# Mutations in a minibinder designed against a Nocardia WXG100 protein

The target was a WXG100 family type VII secretion target from Nocardia terpenica.

Target sequence: MSDDTSPPDIGGSEAGSRFRTVRLELFEVDGAGREVMTVATAVRKQLVQAETMVSALVAEWREPAAADFESEWDAIYRHGLACVQGLHTLGELLRSVAGAFDEADAEAAAALRGTSRRTPDPDLSENPQ

Starting binder sequence: MSFKFKFDSSGDPKSQLKNAFKELGENLVDAINKSDFSEEEKKAITEKFEKGIEKLLKMIDAA

The two are predicted to dock like this:
């Protein structure tokens, strides 16, 4: 059918090479998810630290301008926390997608072995039947 | 305890807060750019934070 899903490989090489490429992409997606979550966690800590500093400053500022400053910071703080939450959710999604693809590949491979094999792949058909 | 700690007895809390805001802005932009948000979302989010941080820095300078 249509296997021109993308430029799978340069070598027309063995199915082993194509399989390794897919695994590398899934590994990279999982790694990107972890990296995003790590950075989001660090930014969240920075937001909280800045909030602490703002609270201390406003408590000593005692001028009407302090309320305006706190109001502006609160808007940024809330938006920052929302962005961090979105980044964390995105990272979880990336990791979940990578894991779901890995499970789906395993189940699809098992199903193919149970009913039929990869038709045009004489090498990968380790199942004699 | 650590809360009221430090305004860094060096006596420059405005400068420290400005630095914290600048680092926050840079790290947030870096985090957004590493994400899988669309380029349009990355631009909109980073512009909003950059403008907000700039406004805060100006308010700290007491206009």
């Amino acid at each position: 059918m249509s296997d021109d899903t993308s430029p799978p490989d340069i070598g027309g090489s063995e199915a082993g090479s194509r399989f390794r490429t897919v695994r590398l992409e899934l590994f990279e997606v999982d790694g990107a998810g972890r990296e995003v979550m790590t950075v989001a966690t660090a930014v969240r800590k920075q937001l909280v630290q800045a909030e602490t500093m703002v609270s201390a400053l406003v408590a000593e500022w005692r001028e009407p301008a302090a309320a305006d400053f706190e109001s502006e910071w609160d808007a940024i703080y809330r938006h920052g926390l929302a962005c961090v939450q979105g980044l964390h959710t995105l990272g979880e999604l990336l990791r979940s997608v990578a894991g779901a693809f890995d499970e789906a590949d395993a189940e699809a491979a098992a199903a193919l072995r149970g009913t039929s094999r990869r038709t045009p792949d004489p090498d990968l058909s380790e199942n004699p039947q | 305890m650590s809360f009221k700690f430090k305004f860094d007895s060096s006596g420059d809390p405005k400068s420290q807060l400005k630095n914290a805001f600048k680092e926050l802005g840079e790290n947030l932009v870096d985090a957004i750019n590493k994400s899988d948000f669309s380029e349009e979302e990355k631009k909109a989010i980073t512009e909003k934070f950059e403008k907000g941080i700039e406004k805060l820095l100006k308010m700290i300078d007491a206009a």

All structures and mutational effects described here were inferred from computer predictions, and none was measured.

## Positions along the binder's two helices

In the first trial, leucine in place of Phe49, in the binder's second helix, was predicted to be tolerated. Neither the starting design nor the variant could be placed reliably on the target, so the smaller side chain had no contacts to compare. The starting design remained the current lead.

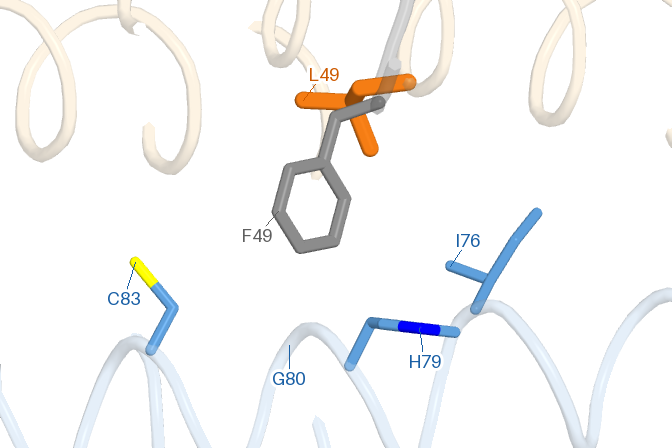
Leucine in place of Phe49 near target Ile76, His79, Gly80 and Cys83, with the old side chain in gray, the new one in orange and target residues in blue. In every panel, a dashed line is a polar contact in that particular model; the text follows the consensus of the predictions, so the two can differ.

Serine in place of Ala31, in the first helix, was predicted to be damaging and was discarded. The mutation added a hydroxyl to a small nonpolar side chain, but with the binding mode still uncertain, no contact could explain the decline.

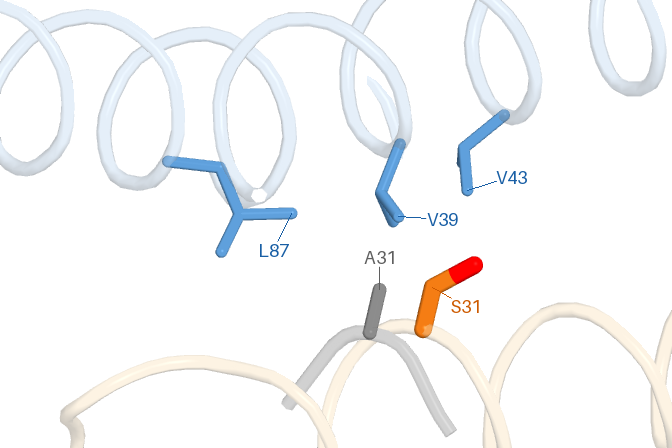
Serine in place of Ala31, shown with target Val39, Val43 and Leu87.

The next trial put tyrosine in place of Gln16, in the first helix, and valine in place of Ser35, in the loop after it. The predicted effect was neutral. Added hydrophobic surface at these sites did not yield a defined complex, and neither mutation was kept.

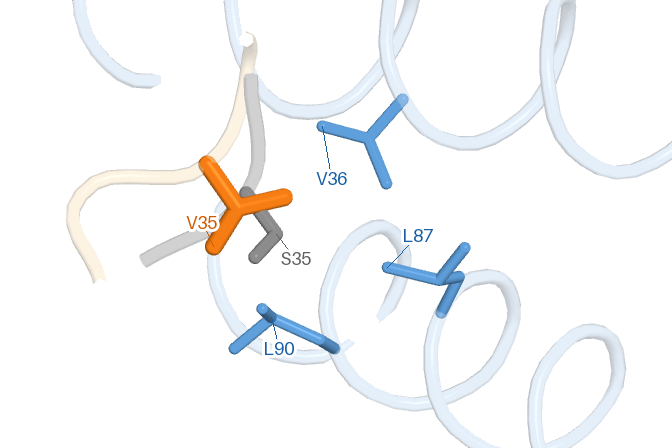
Valine in place of Ser35, shown with target Val36, Leu87 and Leu90.

Glycine in place of Ser10, lysine in place of Gln16 and serine in place of Asn27 were together predicted to be advantageous. The binder now adopted a defined position, in which Ser27 hydrogen-bonded to target Gln46 from the first helix. Lys16 only grazed target Met53, and Gly10, in a loop, made no consistent contact. The short serine may have suited a close approach between helices, although its contribution was not isolated. This variant became the current lead.

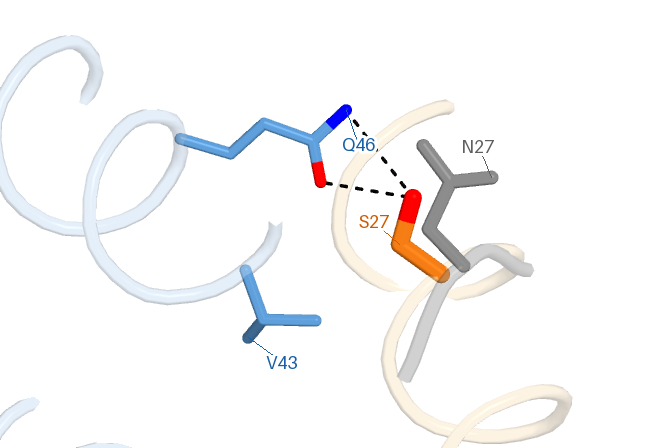
Serine in place of Asn27, shown with target Val43 and Gln46.

## The helical face and the connecting loop

Leucine in place of each of Lys14, Lys16 and Phe49, combined with tyrosine in place of Phe21, was predicted to be severely damaging. The variant lost its defined position and was set aside. In the current lead, the lysines lightly touched target Leu57 and Met53, Phe21 lay against target Val54, Phe69 and Trp73, and Phe49 covered target Ile76, His79, Gly80 and Cys83. Burying a tyrosine hydroxyl among nonpolar residues may have been costly, but any of the mutations could have contributed.

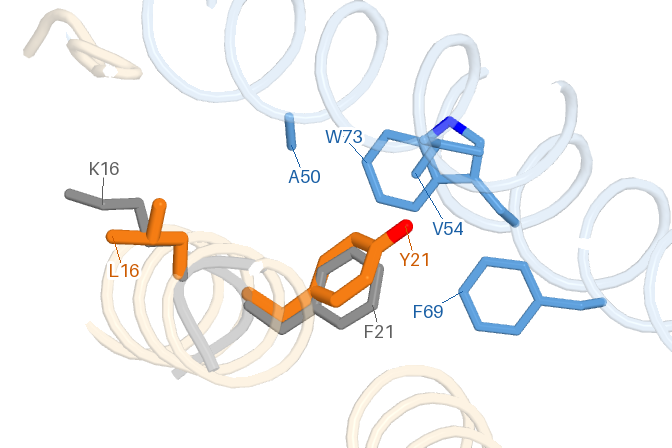
Tyrosine in place of Phe21 and leucine in place of Lys16, overlaid on the earlier design's pose with target Ala50, Val54, Phe69 and Trp73.

A trial with glutamate in place of Asp30, histidine in place of Lys34, leucine in place of Asp36 and threonine in place of Phe49 was predicted to be advantageous. The longer Glu30 packed against target Val39, which the aspartate had only brushed. His34 rested on target Glu35 and Val36, whereas the lysine had contacted Val39 and formed a salt bridge with Glu35. In the loop, Leu36 kept the contact with target Leu90, plausibly a better match for a hydrocarbon than for a carboxylate.

Thr49 exchanged the broad aromatic contact for a hydrogen bond to target His79, and binder Leu28 lost contact with target Val43. The gain could not be assigned to one mutation, and all four passed into the current lead.

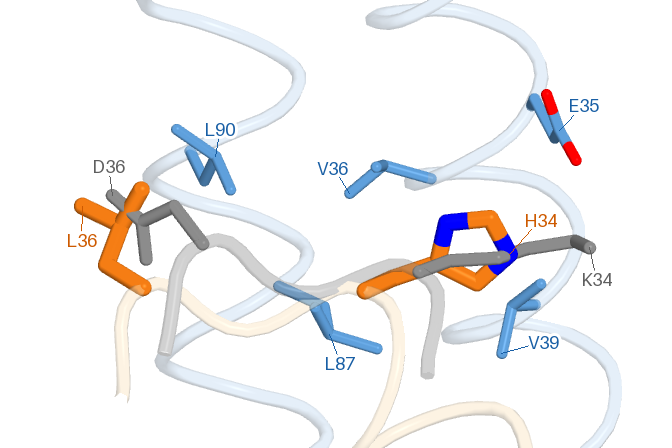
Histidine in place of Lys34 and leucine in place of Asp36, shown with target Glu35, Val36, Val39, Leu87 and Leu90.

Aspartate in place of His34, tyrosine in place of Lys55 and arginine in place of Met59 were predicted to be highly damaging in combination and were rejected. No reliable complex remained. Asp34 would have brought a negative charge beside target Glu35, and Tyr55 could not reproduce the lysine's salt bridge to target Glu72. Arg59 put a charge where methionine had packed against target Asp68, Phe69 and Glu72, and the nearby acids were evidently not enough to rescue the set.

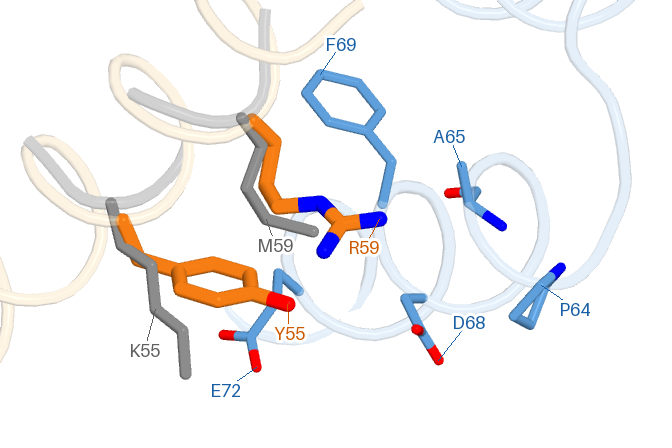
Arginine in place of Met59 and tyrosine in place of Lys55, overlaid on the earlier design's pose with target Pro64, Ala65, Asp68, Phe69 and Glu72.

On its own, isoleucine in place of Thr49 was predicted to be severely damaging. Both residues branch at the beta carbon, but isoleucine lacks the hydroxyl. The hydrogen bond to target His79 disappeared and no persistent contact replaced it, suggesting that a small polar group suited this site better than an aliphatic one. Threonine was retained.

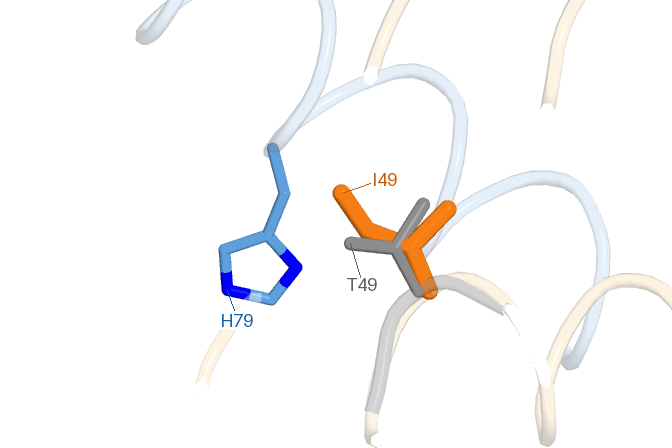
Isoleucine in place of Thr49, shown with target His79.

Glycine in place of Ala20 with serine in place of Ala31 was also predicted to be strongly damaging. The alanines had packed against target Met53 and Leu87, respectively, and the variant could no longer be positioned with confidence. Glycine removes a methyl group and tends to destabilize helices, while serine would have placed a hydroxyl against a leucine. Serine had already been unfavorable alone in the starting design, but its share of this loss was unknown. Neither mutation was kept.

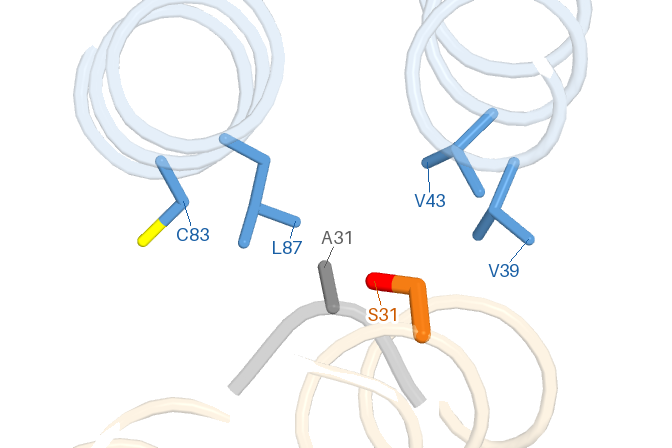
Serine in place of Ala31, shown with target Val39, Val43, Cys83 and Leu87.

## The C-terminal end of the binder

Proline in place of Gly52, isoleucine in place of Leu56 and phenylalanine in place of Met59 were tested together, with a highly damaging predicted effect. The complex became ill-defined, and the set was dropped. Gly52 had only skimmed target Ile76, but a proline there would probably have distorted the second helix. The other mutations reshaped well-packed side chains: Leu56 had contacted target Phe69, Glu72, Trp73 and Ile76, and Met59 lay beside it on Phe69. The individual effects could not be separated.

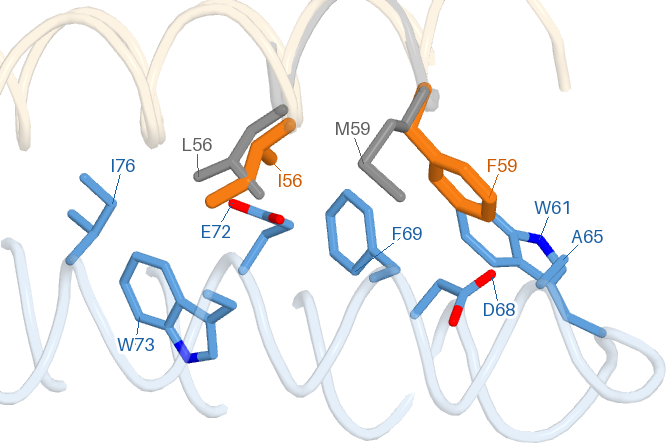
Isoleucine in place of Leu56 and phenylalanine in place of Met59, overlaid on the earlier design's pose with target Trp61, Ala65, Asp68, Phe69, Glu72, Trp73 and Ile76.

Isoleucine in place of the terminal Ala63 was predicted to be damaging. It preserved the contact with Trp61, in a target loop, and also reached target Leu57. However, binder Leu17 lost its packing against target Val54 and Leu57, so the larger residue may have displaced a more useful contact. Alanine stayed in the current lead.

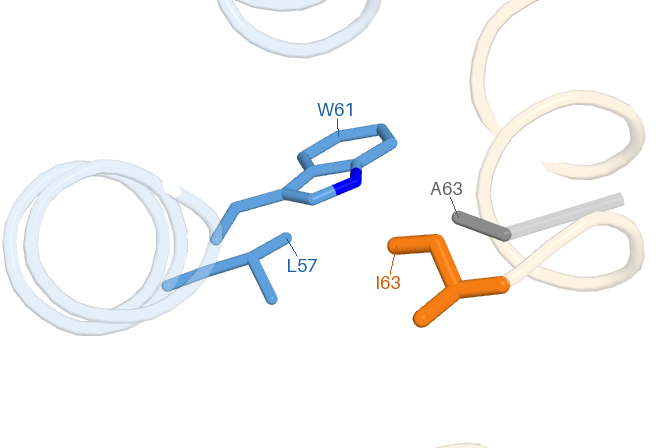
Isoleucine in place of Ala63, shown with target Leu57 and Trp61.

## The first helix and nearby contacts

For asparagine in place of Glu23, the predicted effect was damaging, and glutamate was kept. Both side chains made only marginal contact with target Gln46, so the contacts did not explain the result. The lost charge or asparagine's weaker helix propensity may have mattered.

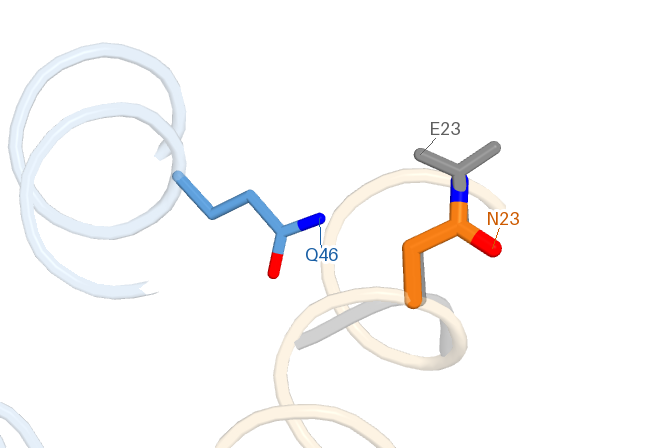
Asparagine in place of Glu23, shown with target Gln46.

Lysine in place of His34, a return to the starting residue, was predicted to be damaging and was not adopted. Histidine had packed against target Glu35 and Val36, whereas lysine now held no steady contact and did not recover its earlier salt bridge. Binder Ile32 gained contacts with target Cys83 and Leu87, and Phe37 with Leu87, but Phe21 lost target Ala50 and Glu30 lost target Val39. In this background, the compact ring appeared to seat the end of the helix better than a flexible, charged chain.

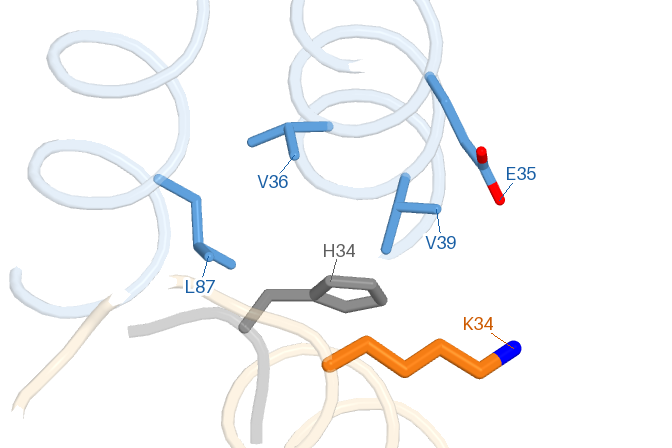
Lysine in place of His34, shown with target Glu35, Val36, Val39 and Leu87.

Valine in place of Ala20, paired with glutamate in place of Ile45, was predicted to be advantageous and gave the next current lead. Val20 extended the alanine's contact with target Met53 to Gln49 and Ala50. In the second helix, Glu45 hydrogen-bonded to target His79, which the isoleucine had scarcely reached. Either the fuller packing or the polar pairing could have outweighed the contacts lost between binder Leu17 and target Val54 and between binder Leu56 and target Ile76.

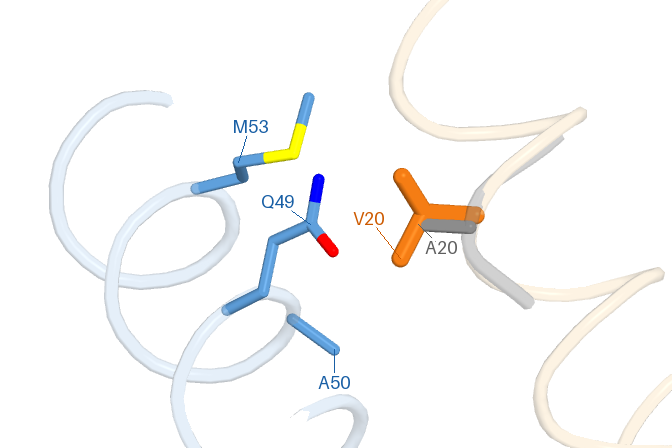
Valine in place of Ala20, shown with target Gln49, Ala50 and Met53.

Leucine in place of Phe21 was predicted to be advantageous as a single mutation and was carried forward. Leucine contacted only target Trp73, whereas phenylalanine had also reached Val54 and Phe69. Elsewhere, binder Lys14 packed against target Leu57, Leu17 regained Val54 and Leu56 regained Ile76, although the Glu45 hydrogen bond was lost. The smaller side chain probably let its neighbors settle closer to the target.

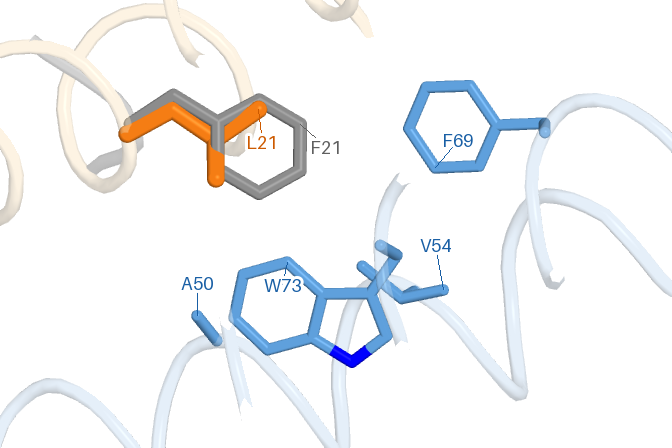
Leucine in place of Phe21, shown with target Ala50, Val54, Phe69 and Trp73.

Phenylalanine in place of Val20 was predicted to be tolerated, with no clear gain. The ring kept the contacts with target Gln49, Ala50 and Met53 and added Gln46, while binder Lys14 lost target Leu57. The site apparently had room for more bulk without benefiting from it, and the current lead kept valine.

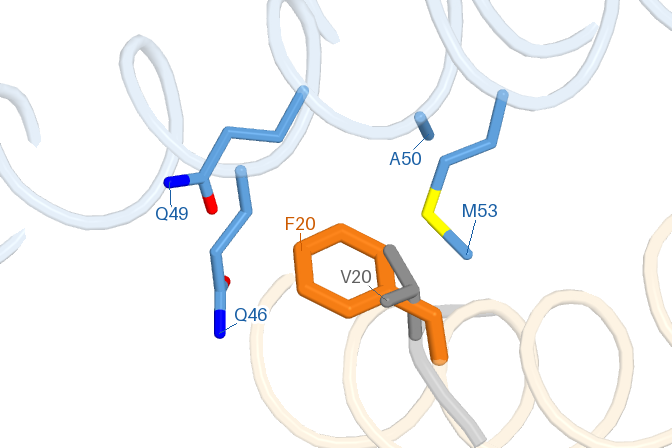
Phenylalanine in place of Val20, shown with target Gln46, Gln49, Ala50 and Met53.

Isoleucine in place of Leu21, leucine in place of Ser27, asparagine in place of Lys55 and tryptophan in place of Ala63 were jointly predicted to be severely damaging. Ile21 and Trp63 still contacted target Trp73 and Trp61, respectively. Leu27 packed against target Val43 and Gln46 but could not form the serine's hydrogen bond, and Asn55 gave up the salt bridge to target Glu72, retaining only a faint contact. Binder Lys14 also lost target Leu57, and Val20 lost target Gln49. Removal of both polar interactions was a plausible cause, though neither was tested alone, and the variant was discarded.

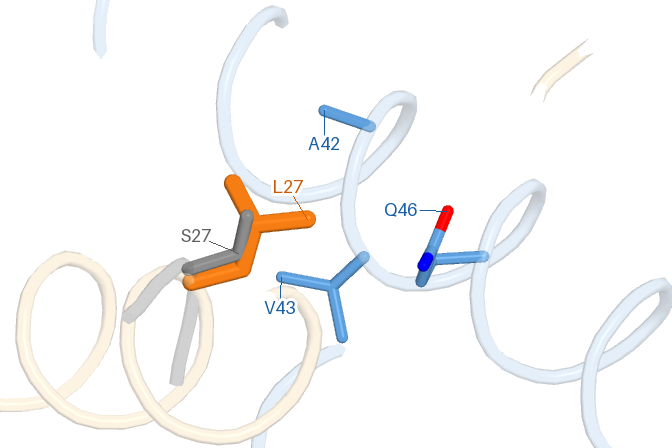
Leucine in place of Ser27, shown with target Ala42, Val43 and Gln46.

## The assembled interface

The best design overall arose from the trial of leucine in place of Phe21, and it also carried Gly10, Lys16, Val20, Ser27, Glu30, His34, Leu36, Glu45 and Thr49. It was predicted to be far better than the starting design, with a confidently modelled interface.

Final binder sequence: MSFKFKFDSGGDPKSKLKNVLKELGESLVEAINHSLFSEEEKKAETEKTEKGIEKLLKMIDAA

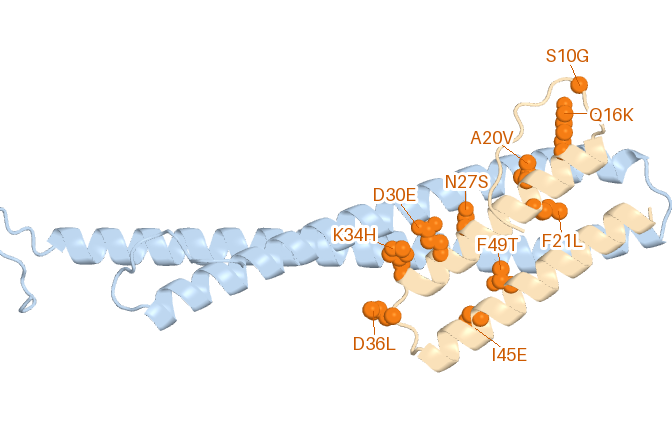
The final complex, with the target in pale blue, the binder in pale orange and side chains that differ from the start as orange spheres.

The predictions favored a hydrophobic face of moderately sized side chains. On the binder's first helix, Leu17, Val20, Leu21 and Leu24 covered the target surface from Gln46 to Leu57, together with Trp73. On the second, Leu56, Met59 and Ile60 converged on target Phe69. At the margins, binder Lys14 met target Leu57, Glu30 met Val39, Leu36 met Leu90, and the small Ala63 met Trp61.

The favored designs also had polar partners for the target's polar residues: binder Ser27 hydrogen-bonded to Gln46, His34 hydrogen-bonded to Glu35, and Lys55 formed a salt bridge with Glu72. Threonine was strongly preferred to isoleucine at binder position 49, near target His79, although its hydrogen bond was not among the final model's main contacts.

Added bulk was not favored for its own sake: it was neutral at binder position 20 and unfavorable at 63, and leucine surpassed phenylalanine at 21. The predictions also argued against serine at 31, asparagine at 23 and lysine at 34. Evidence from combined mutations suggested, less firmly, avoiding an acid beside target Glu35, loss of the polar groups at binder positions 27 and 55, and new glycines or prolines within the helices.